# Mutating a minibinder against a DUF4326 domain-containing protein

The target is a DUF4326 domain-containing protein, with the sequence: MAVLNKHHHGGQIPQGAVNIMRGTLFGNPFVIGRDGDRTEVVEKYRQYLWKRIREDYTFMNAVYKLHGRDLCCCCAPAACHGHVLERAAAWLELRSRPAEENQSDAPAGR

The starting binder is: QSAEERGRRMFESFRRRVEEEAKKAGLSEEERKIVVERAMDEAAPYFIREGRRVEAEEAARNQ

Computed backbone of the complex, before any changes:
Amino acid sequence: MAVLNKHHHGGQIPQGAVNIMRGTLFGNPFVIGRDGDRTEVVEKYRQYLWKRIREDYTFMNAVYKLHGRDLCCCCAPAACHGHVLERAAAWLELRSRPAEENQSDAPAGR
Amino acid sequence: QSAEERGRRMFESFRRRVEEEAKKAGLSEEERKIVVERAMDEAAPYFIREGRRVEAEEAARNQ
Repeated sequence: MAVLNKHHHGGQIPQGAVNIMRGTLFGNPFVIGRDGDRTEVVEKYRQYLWKRIREDYTFMNAVYKLHGRDLCCCCAPAACHGHVLERAAAWLELRSRPAEENQSDAPAGR
Repeated sequence: QSAEERGRRMFESFRRRVEEEAKKAGLSEEERKIVVERAMDEAAPYFIREGRRVEAEEAARNQ
């Protein structure tokens, strides 16, 4: 699972990757400048994402299903919400495994 | 009523129930937020596993 930048793939979403840019289900509604600098906007997205996961069953399951999928944005490797999604999906997948299959290198934080 | 709708209702009912019990226990608004967040984080595996189970049963019925 990786966060891809479409500008590194000929301006296209690579086959099999999930589009996470604005206008999609996983888009970041916060705007750099308007809602803070890049770091602040990504942190607002983190809080928004987890609030939504906790409040919306369908969305929680959709984030879980991102695990193992490449995510495509237009910002990587610069800080972007794709890394927030990647960690959330990994967290949900790890927690949903049978306990004896959990790995010692579980993602730090959410 | 679809299995997806049932899952949504069970998830929402669980969250409301936790909120109500925290309120009955006299927790502040900030304390209730923390308790609900913890409860939903701990319950997430159950709701994900149930969603996967239901999807598998529906797929088997539709083959």

Every structure and binding outcome here comes from computation, not experiment.

## Round 1: Gly51Val

Is Gly51Val predicted to improve on the baseline, the best design so far? No, it is a step backward.

Like glycine, valine at this site in the binder's second helix only grazes target Tyr57. Binder Ala44 and Arg49 gain packing against the target, while binder Glu4 loses its hold on target Tyr57 and Thr58. The branched side chain may nudge the helices without adding useful contact itself. Gly51 stays.

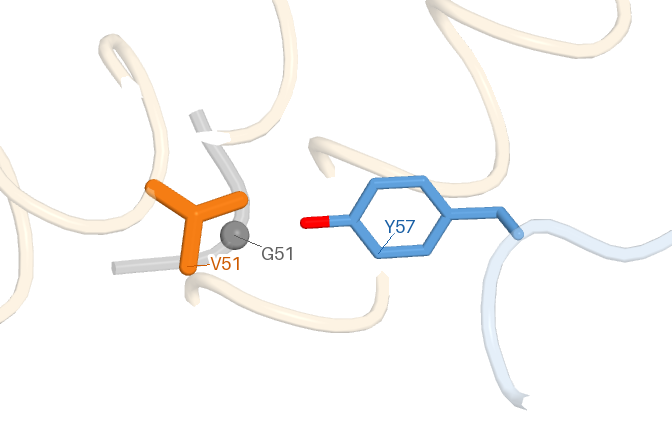
Gly51Val near target Tyr57, with the old side chain in gray, the new one in orange and target residues in blue. In every panel, a dashed line is a polar contact in that particular model; the text goes by what most predictions agree on, which may be fewer bonds.

## Round 2: Pro45Ala

Is the binder expected to bind better with Pro45Ala? No, about the same.

Proline, in the second helix, rests against target Arg95, whereas alanine only brushes Arg95 and Ser96. Alanine suits a helix better, which may offset the lost packing. The baseline is unchanged.

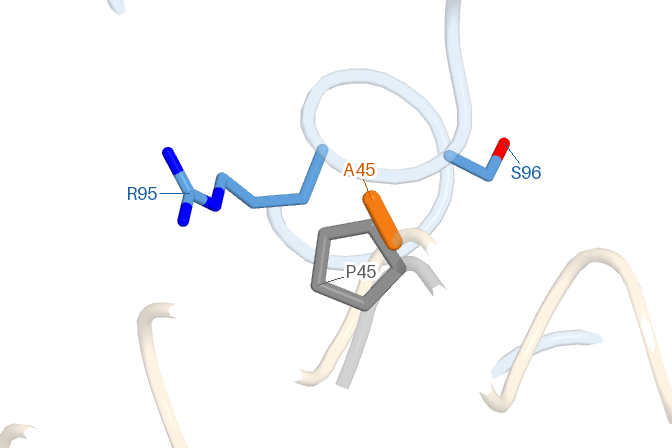
Pro45Ala beside target Arg95 and Ser96.

## Round 3: Arg49Gly

Imagine a binder that differs from the baseline only by Arg49Gly. How would its predicted affinity compare? It would be roughly unchanged.

This second-helix arginine only skims target Arg95, Ser96 and Arg97, so there seems little to lose, and glycine keeps a faint touch on Ser96. Other contacts trade off: binder Arg15 gains hydrogen bonds to the target backbone and Ala44 meets target Met60, while binder Glu4 and Met40 lose contact. Arg49 remains.

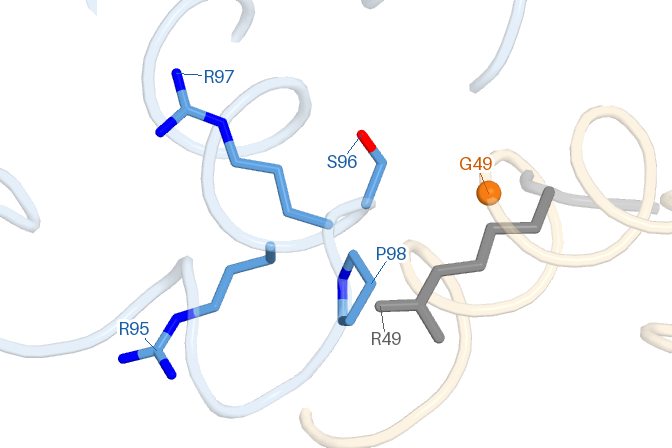
Arg49Gly alongside target Arg95, Ser96, Arg97 and Pro98.

## Round 4: Phe11Leu

Does Phe11Leu reduce the binder's predicted affinity? Yes, sharply.

From the first helix, the phenylalanine ring lies against target Arg54, Glu55, Asp56, Tyr57 and Met60. With leucine, the binder can no longer be placed reliably. Leucine is also hydrophobic, so this patch probably needs the breadth and flat face of a ring. The mutation is dropped.

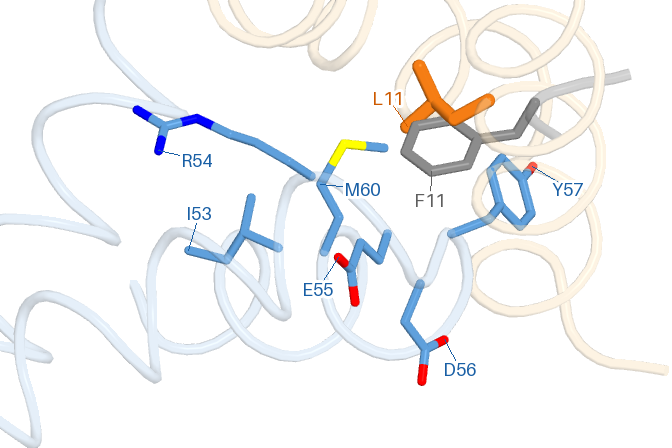
Phe11Leu laid onto the earlier design's pose, with target Ile53 through Tyr57 and Met60.

## Round 5: Ile48Val

True or false: Ile48Val is predicted to outperform the baseline. False, it falls far short.

Isoleucine reaches from the second helix into a largely hydrophobic patch formed by target Met60, Tyr64, Leu92 and Ser96. Valine is only one carbon smaller, yet yields no dependable model of the complex. That suggests an anchor point that must be filled closely. Ile48 stays.

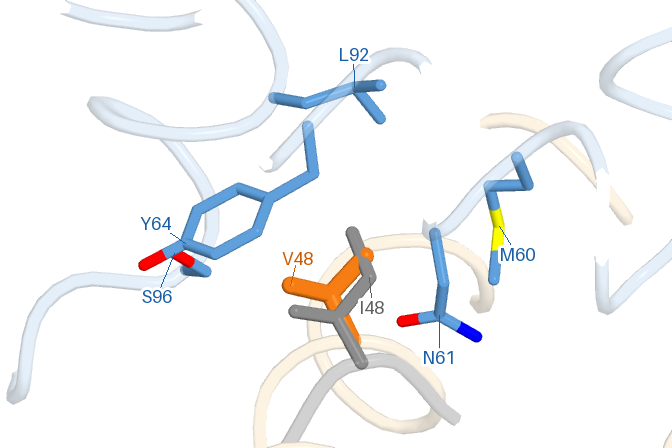
Ile48Val among target Met60, Asn61, Tyr64, Leu92 and Ser96.

## Round 6: Arg49His

How does Arg49His fare against the baseline in the predictions? It fares worse.

Arginine's light contact with target Arg95 through Arg97 gives way to no lasting contact at all, although binder Asp41 gains packing with target Trp91. Since glycine was tolerated here, losing arginine cannot be the whole explanation, and the contacts leave the cause unclear. Histidine is not kept.

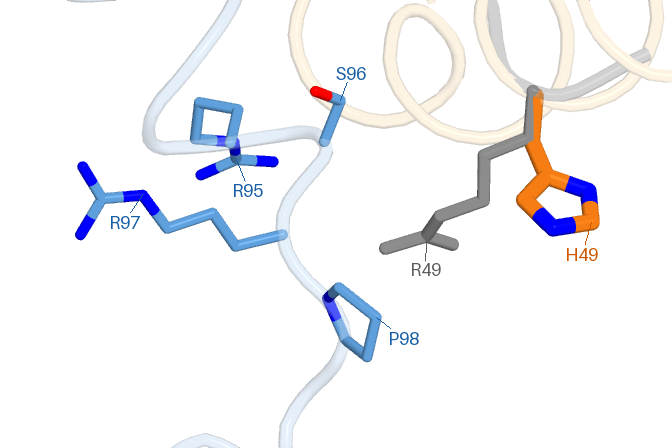
Arg49His near target Arg95, Ser96, Arg97 and Pro98.

## Round 7: Ile48Leu

Is Ile48Leu predicted to be an improvement on the baseline? No, it is a setback.

Leucine keeps isoleucine's partners and also reaches target Tyr57 and Asn61. Nearby binder residues gain packing too, but the salt bridge from binder Glu55 to target Lys65 disappears. More contacts need not mean a better fit: together with the valine result, this suggests the patch favors both isoleucine's size and its shape. The baseline holds.

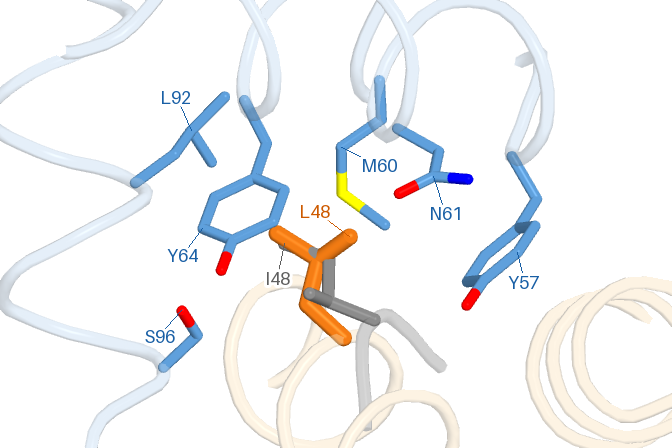
Ile48Leu among target Tyr57, Met60, Asn61, Tyr64, Leu92 and Ser96.

## Round 8: Arg15Tyr

Does the modelled binder bind better with Arg15Tyr? No, far worse.

This first-helix arginine makes only glancing contact with target Arg54 and Glu55, yet with tyrosine no trustworthy binding arrangement emerges. Such light contacts do not explain the loss. A stiff ring may crowd this polar edge, or the positive charge may matter near the target's Glu55. Arg15 is retained.

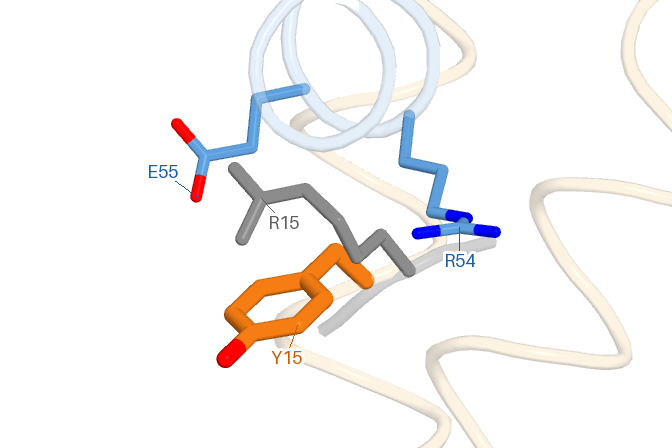
Arg15Tyr laid onto the earlier design's pose, beside target Arg54 and Glu55.

## Round 9: Glu37Asp

Suppose the only change is Glu37Asp. How would the predicted affinity compare? It would be comparable.

Glutamate in the second helix leans on target Arg54. The shorter aspartate keeps that contact and adds a salt bridge. Binder Asp41 already pairs with this arginine, which may be why another ion pair brings little. Glu37 stays.

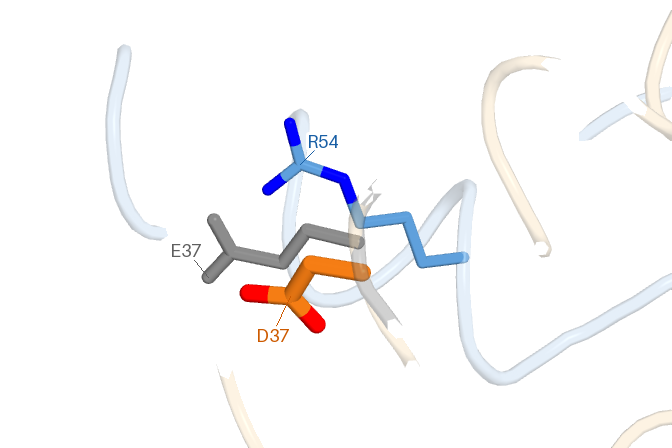
Glu37Asp next to target Arg54.

## Round 10: Glu4Arg

Does Glu4Arg lower the computed affinity? Yes, by a wide margin.

Near the start of the first helix, glutamate sits against target Tyr57 and hydrogen-bonds to Thr58. With arginine, the binder's placement becomes uncertain. The swap reverses the charge and replaces a hydrogen-bond acceptor with a bulkier donor, and either change could be responsible. It is discarded.

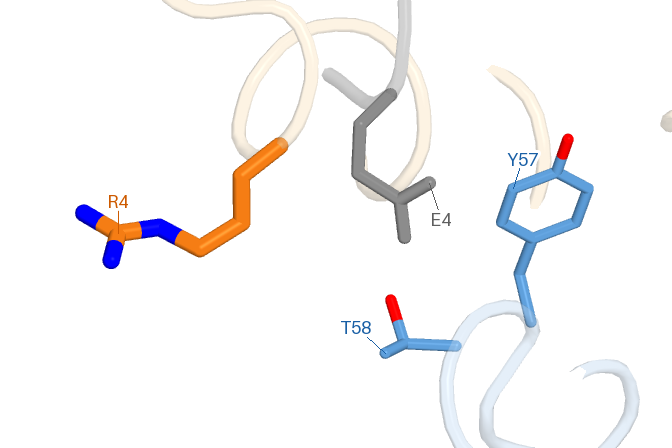
Glu4Arg laid onto the earlier design's pose, near target Tyr57 and Thr58.

## Round 11: Pro45Gly

True or false: Pro45Gly would beat the baseline in predicted binding. True, it would.

Glycine gives up proline's packing against target Arg95 and only brushes Arg95 and Ser96. The gains lie with its binder neighbors: Asp41 meets target Trp91, the Glu42 backbone hydrogen-bonds to target Arg95, and Arg49 bonds to the backbone of that same residue. Since alanine brought no gain, removing the side chain entirely may be what lets the helix settle closer. Pro45Gly joins the baseline.

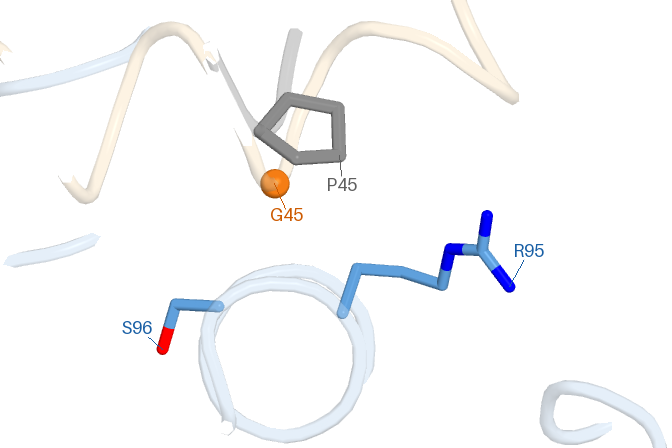
Pro45Gly beside target Arg95 and Ser96.

## Round 12: Phe11Tyr

How is Phe11Tyr expected to fare against the new baseline? It fares better.

Tyrosine keeps the ring against target Arg54, Asp56, Tyr57 and Met60. Packing with target Glu55 lapses, but a hydrogen bond forms to the backbone of target Ile53. Unlike leucine, tyrosine preserves the aromatic face, and its hydroxyl probably supplies the gain by finding a polar partner. Phe11Tyr is carried forward.

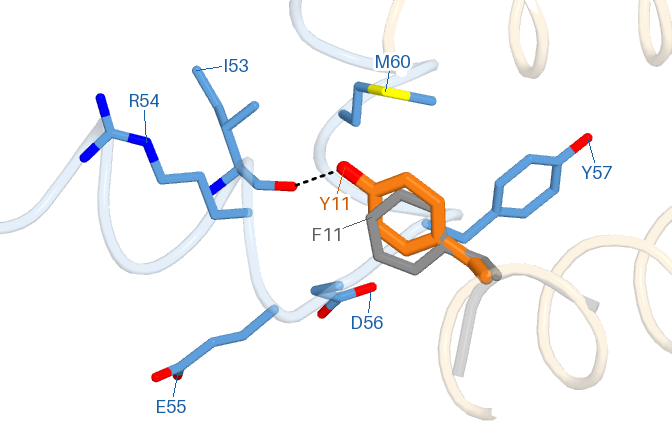
Phe11Tyr with target Ile53 through Tyr57 and Met60.

## Round 13: Arg8Val

Is Arg8Val predicted to improve on the baseline? No, the two are roughly equal.

In the current baseline, this first-helix arginine lies against target Tyr57 and hydrogen-bonds to Thr58. Valine keeps only the packing. Binder Arg49 gains a bond to the backbone of target Ser96, while binder Phe47 leaves Tyr57. Nonpolar contact with the tyrosine appears sufficient at position 8. Arg8 stays.

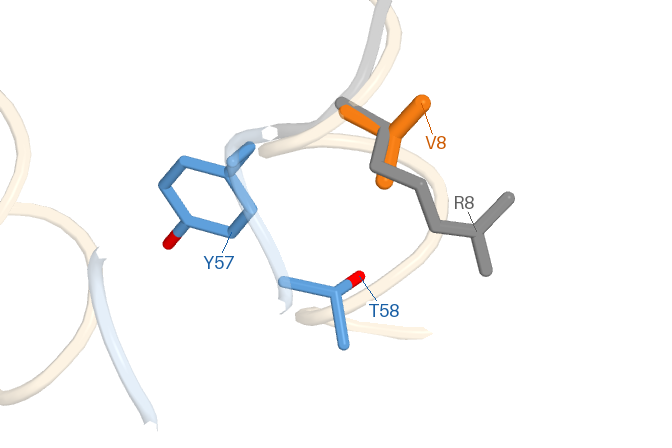
Arg8Val near target Tyr57 and Thr58.

## Round 14: Arg49Phe

Is binding expected to be better with Arg49Phe? No, it is much worse.

Arginine now hydrogen-bonds to the backbone of target Arg95 and Arg97 and rests on Ser96. Phenylalanine cannot donate those bonds and contacts target Pro98 instead. The binder shifts, losing its contact with target Trp91, its salt bridge to Lys65 and some packing on Tyr57. Given the histidine result, rings seem poorly suited to this site. The mutation is rejected.

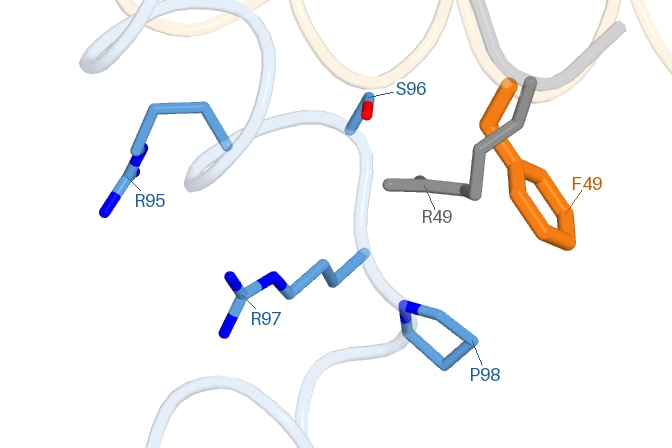
Arg49Phe alongside target Arg95, Ser96, Arg97 and Pro98.

## Round 15: Glu12Asp

Picture the baseline with only Glu12Asp changed. Where would its predicted affinity stand? At about the same level.

Either acid at this first-helix position merely skims target Glu55. Binder Arg15 gains hydrogen bonds to the backbone of target Arg54 and Glu55, without a clear overall benefit. Position 12 looks peripheral, and glutamate remains.

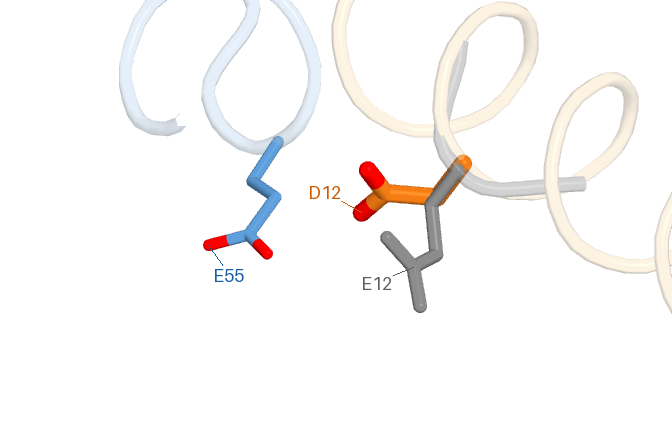
Glu12Asp near target Glu55.

## Round 16: Asp41Asn

Does Asp41Asn reduce the predicted affinity? Yes, it reduces it greatly.

From the second helix, aspartate forms salt bridges with target Arg54 and Arg110 and rests against Trp91. Asparagine, similar in shape but neutral, keeps the Trp91 contact and loses the bridges. A new bond from binder Arg49 to the backbone of target Ser96 does not compensate. The comparison points strongly to the negative charge as what matters. Asp41 is kept.

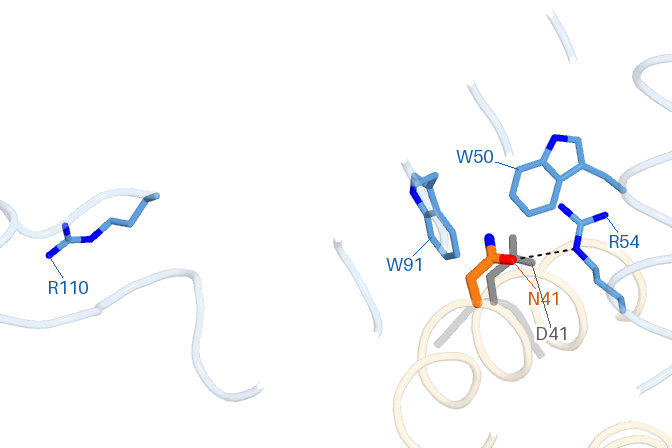
Asp41Asn among target Trp50, Arg54, Trp91 and Arg110.

## Round 17: Arg52Ala

True or false: Arg52Ala is expected to outperform the baseline. False, the two roughly tie.

This second-helix arginine lies along target Tyr64 and hydrogen-bonds to it. Alanine makes no consistent contact, and binder Phe47 also parts from target Tyr57. The arginine's contacts evidently add little, perhaps because fixing a long, flexible side chain in place costs about what they return. The baseline is unchanged.

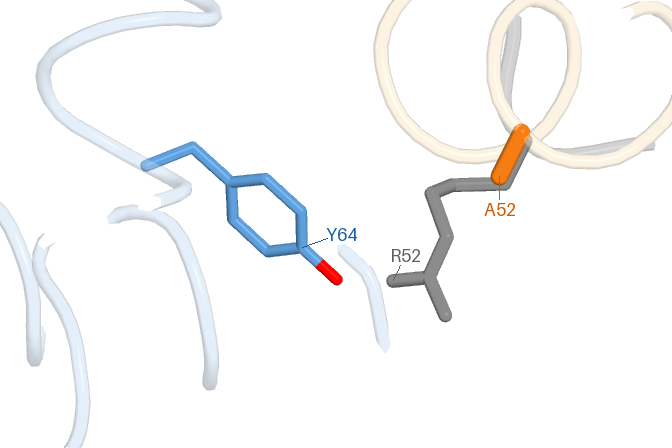
Arg52Ala beside target Tyr64.

## Round 18: Glu4Asp

How does Glu4Asp fare against the baseline in modelled binding? About equally.

The shorter aspartate loses glutamate's packing against target Tyr57 but keeps the hydrogen bond to Thr58. Set beside the arginine result, this suggests that an acidic group matters more here than its exact reach. Glu4 stays.

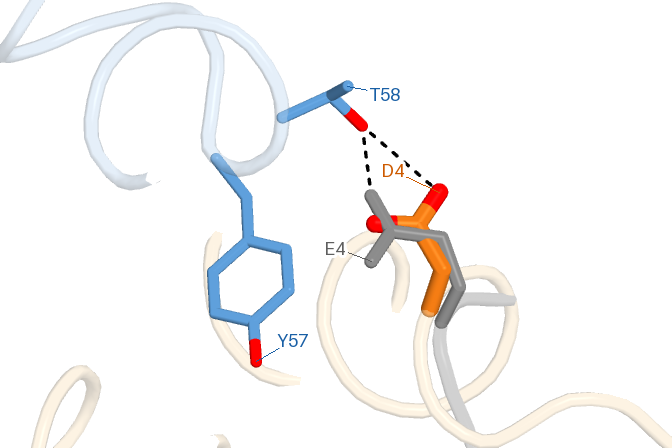
Glu4Asp near target Tyr57 and Thr58.

## Round 19: Gly7Met

Is Gly7Met predicted to be an improvement on the baseline? Yes, it is.

Glycine in the first helix hardly reaches target Tyr57, whereas methionine settles against it. Binder Tyr11 also gains contact with target Glu55, and binder Arg49 bonds to the backbone of target Ser96, although binder Phe47 leaves Tyr57. A flexible, nonpolar side chain plausibly covers the ring well, and methionine also favors a helix more than glycine does. Gly7Met is adopted.

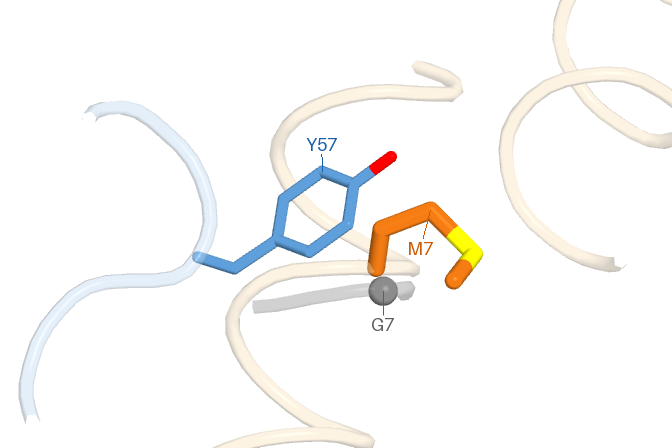
Gly7Met next to target Tyr57.

## What this target wants from a binder

The best design overall is Gly7Met + Phe11Tyr + Pro45Gly. It is predicted to bind far better than the starting binder, with a confidently modelled interface.

Its sequence is: QSAEERMRRMYESFRRRVEEEAKKAGLSEEERKIVVERAMDEAAGYFIREGRRVEAEEAARNQ

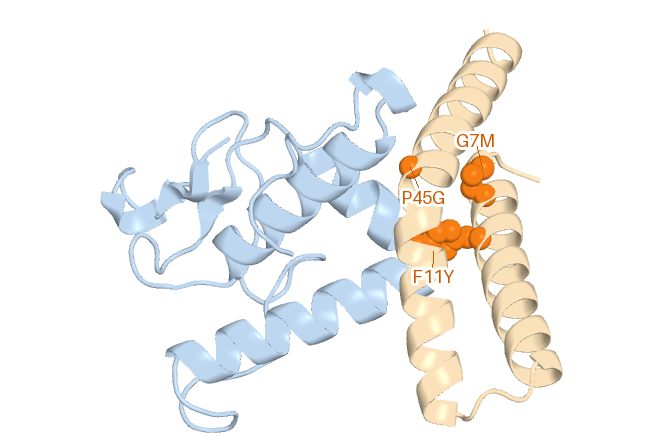
The whole final complex, with the target in pale blue, the binder in pale orange and the side chains that differ from the start as orange spheres.

On the binder's first helix, the predictions favor an aromatic ring at position 11, against the target surface from Arg54 to Met60. Tyrosine does best of those tried and also bonds to the backbone of target Ile53. They favor methionine over glycine at position 7 to cover target Tyr57, and either acid at position 4, facing target Thr58.

On the second helix, they favor isoleucine at position 48 for the patch around target Met60, Tyr64 and Leu92, and a negative charge at position 41 for target Arg54 and Arg110. Glycine is preferred at position 45, where it appears to help its neighbors, including Arg49, reach the target around Arg95. Binder positions 8, 12, 37 and 52 each tolerate the one substitution tried.

The predictions argue against leucine at binder position 11, valine or leucine at 48, neutralizing Asp41 and reversing the charge of Glu4. They also disfavor rings at 49, tyrosine at 15 and valine at 51, so even a position with little visible contact is not necessarily free to change.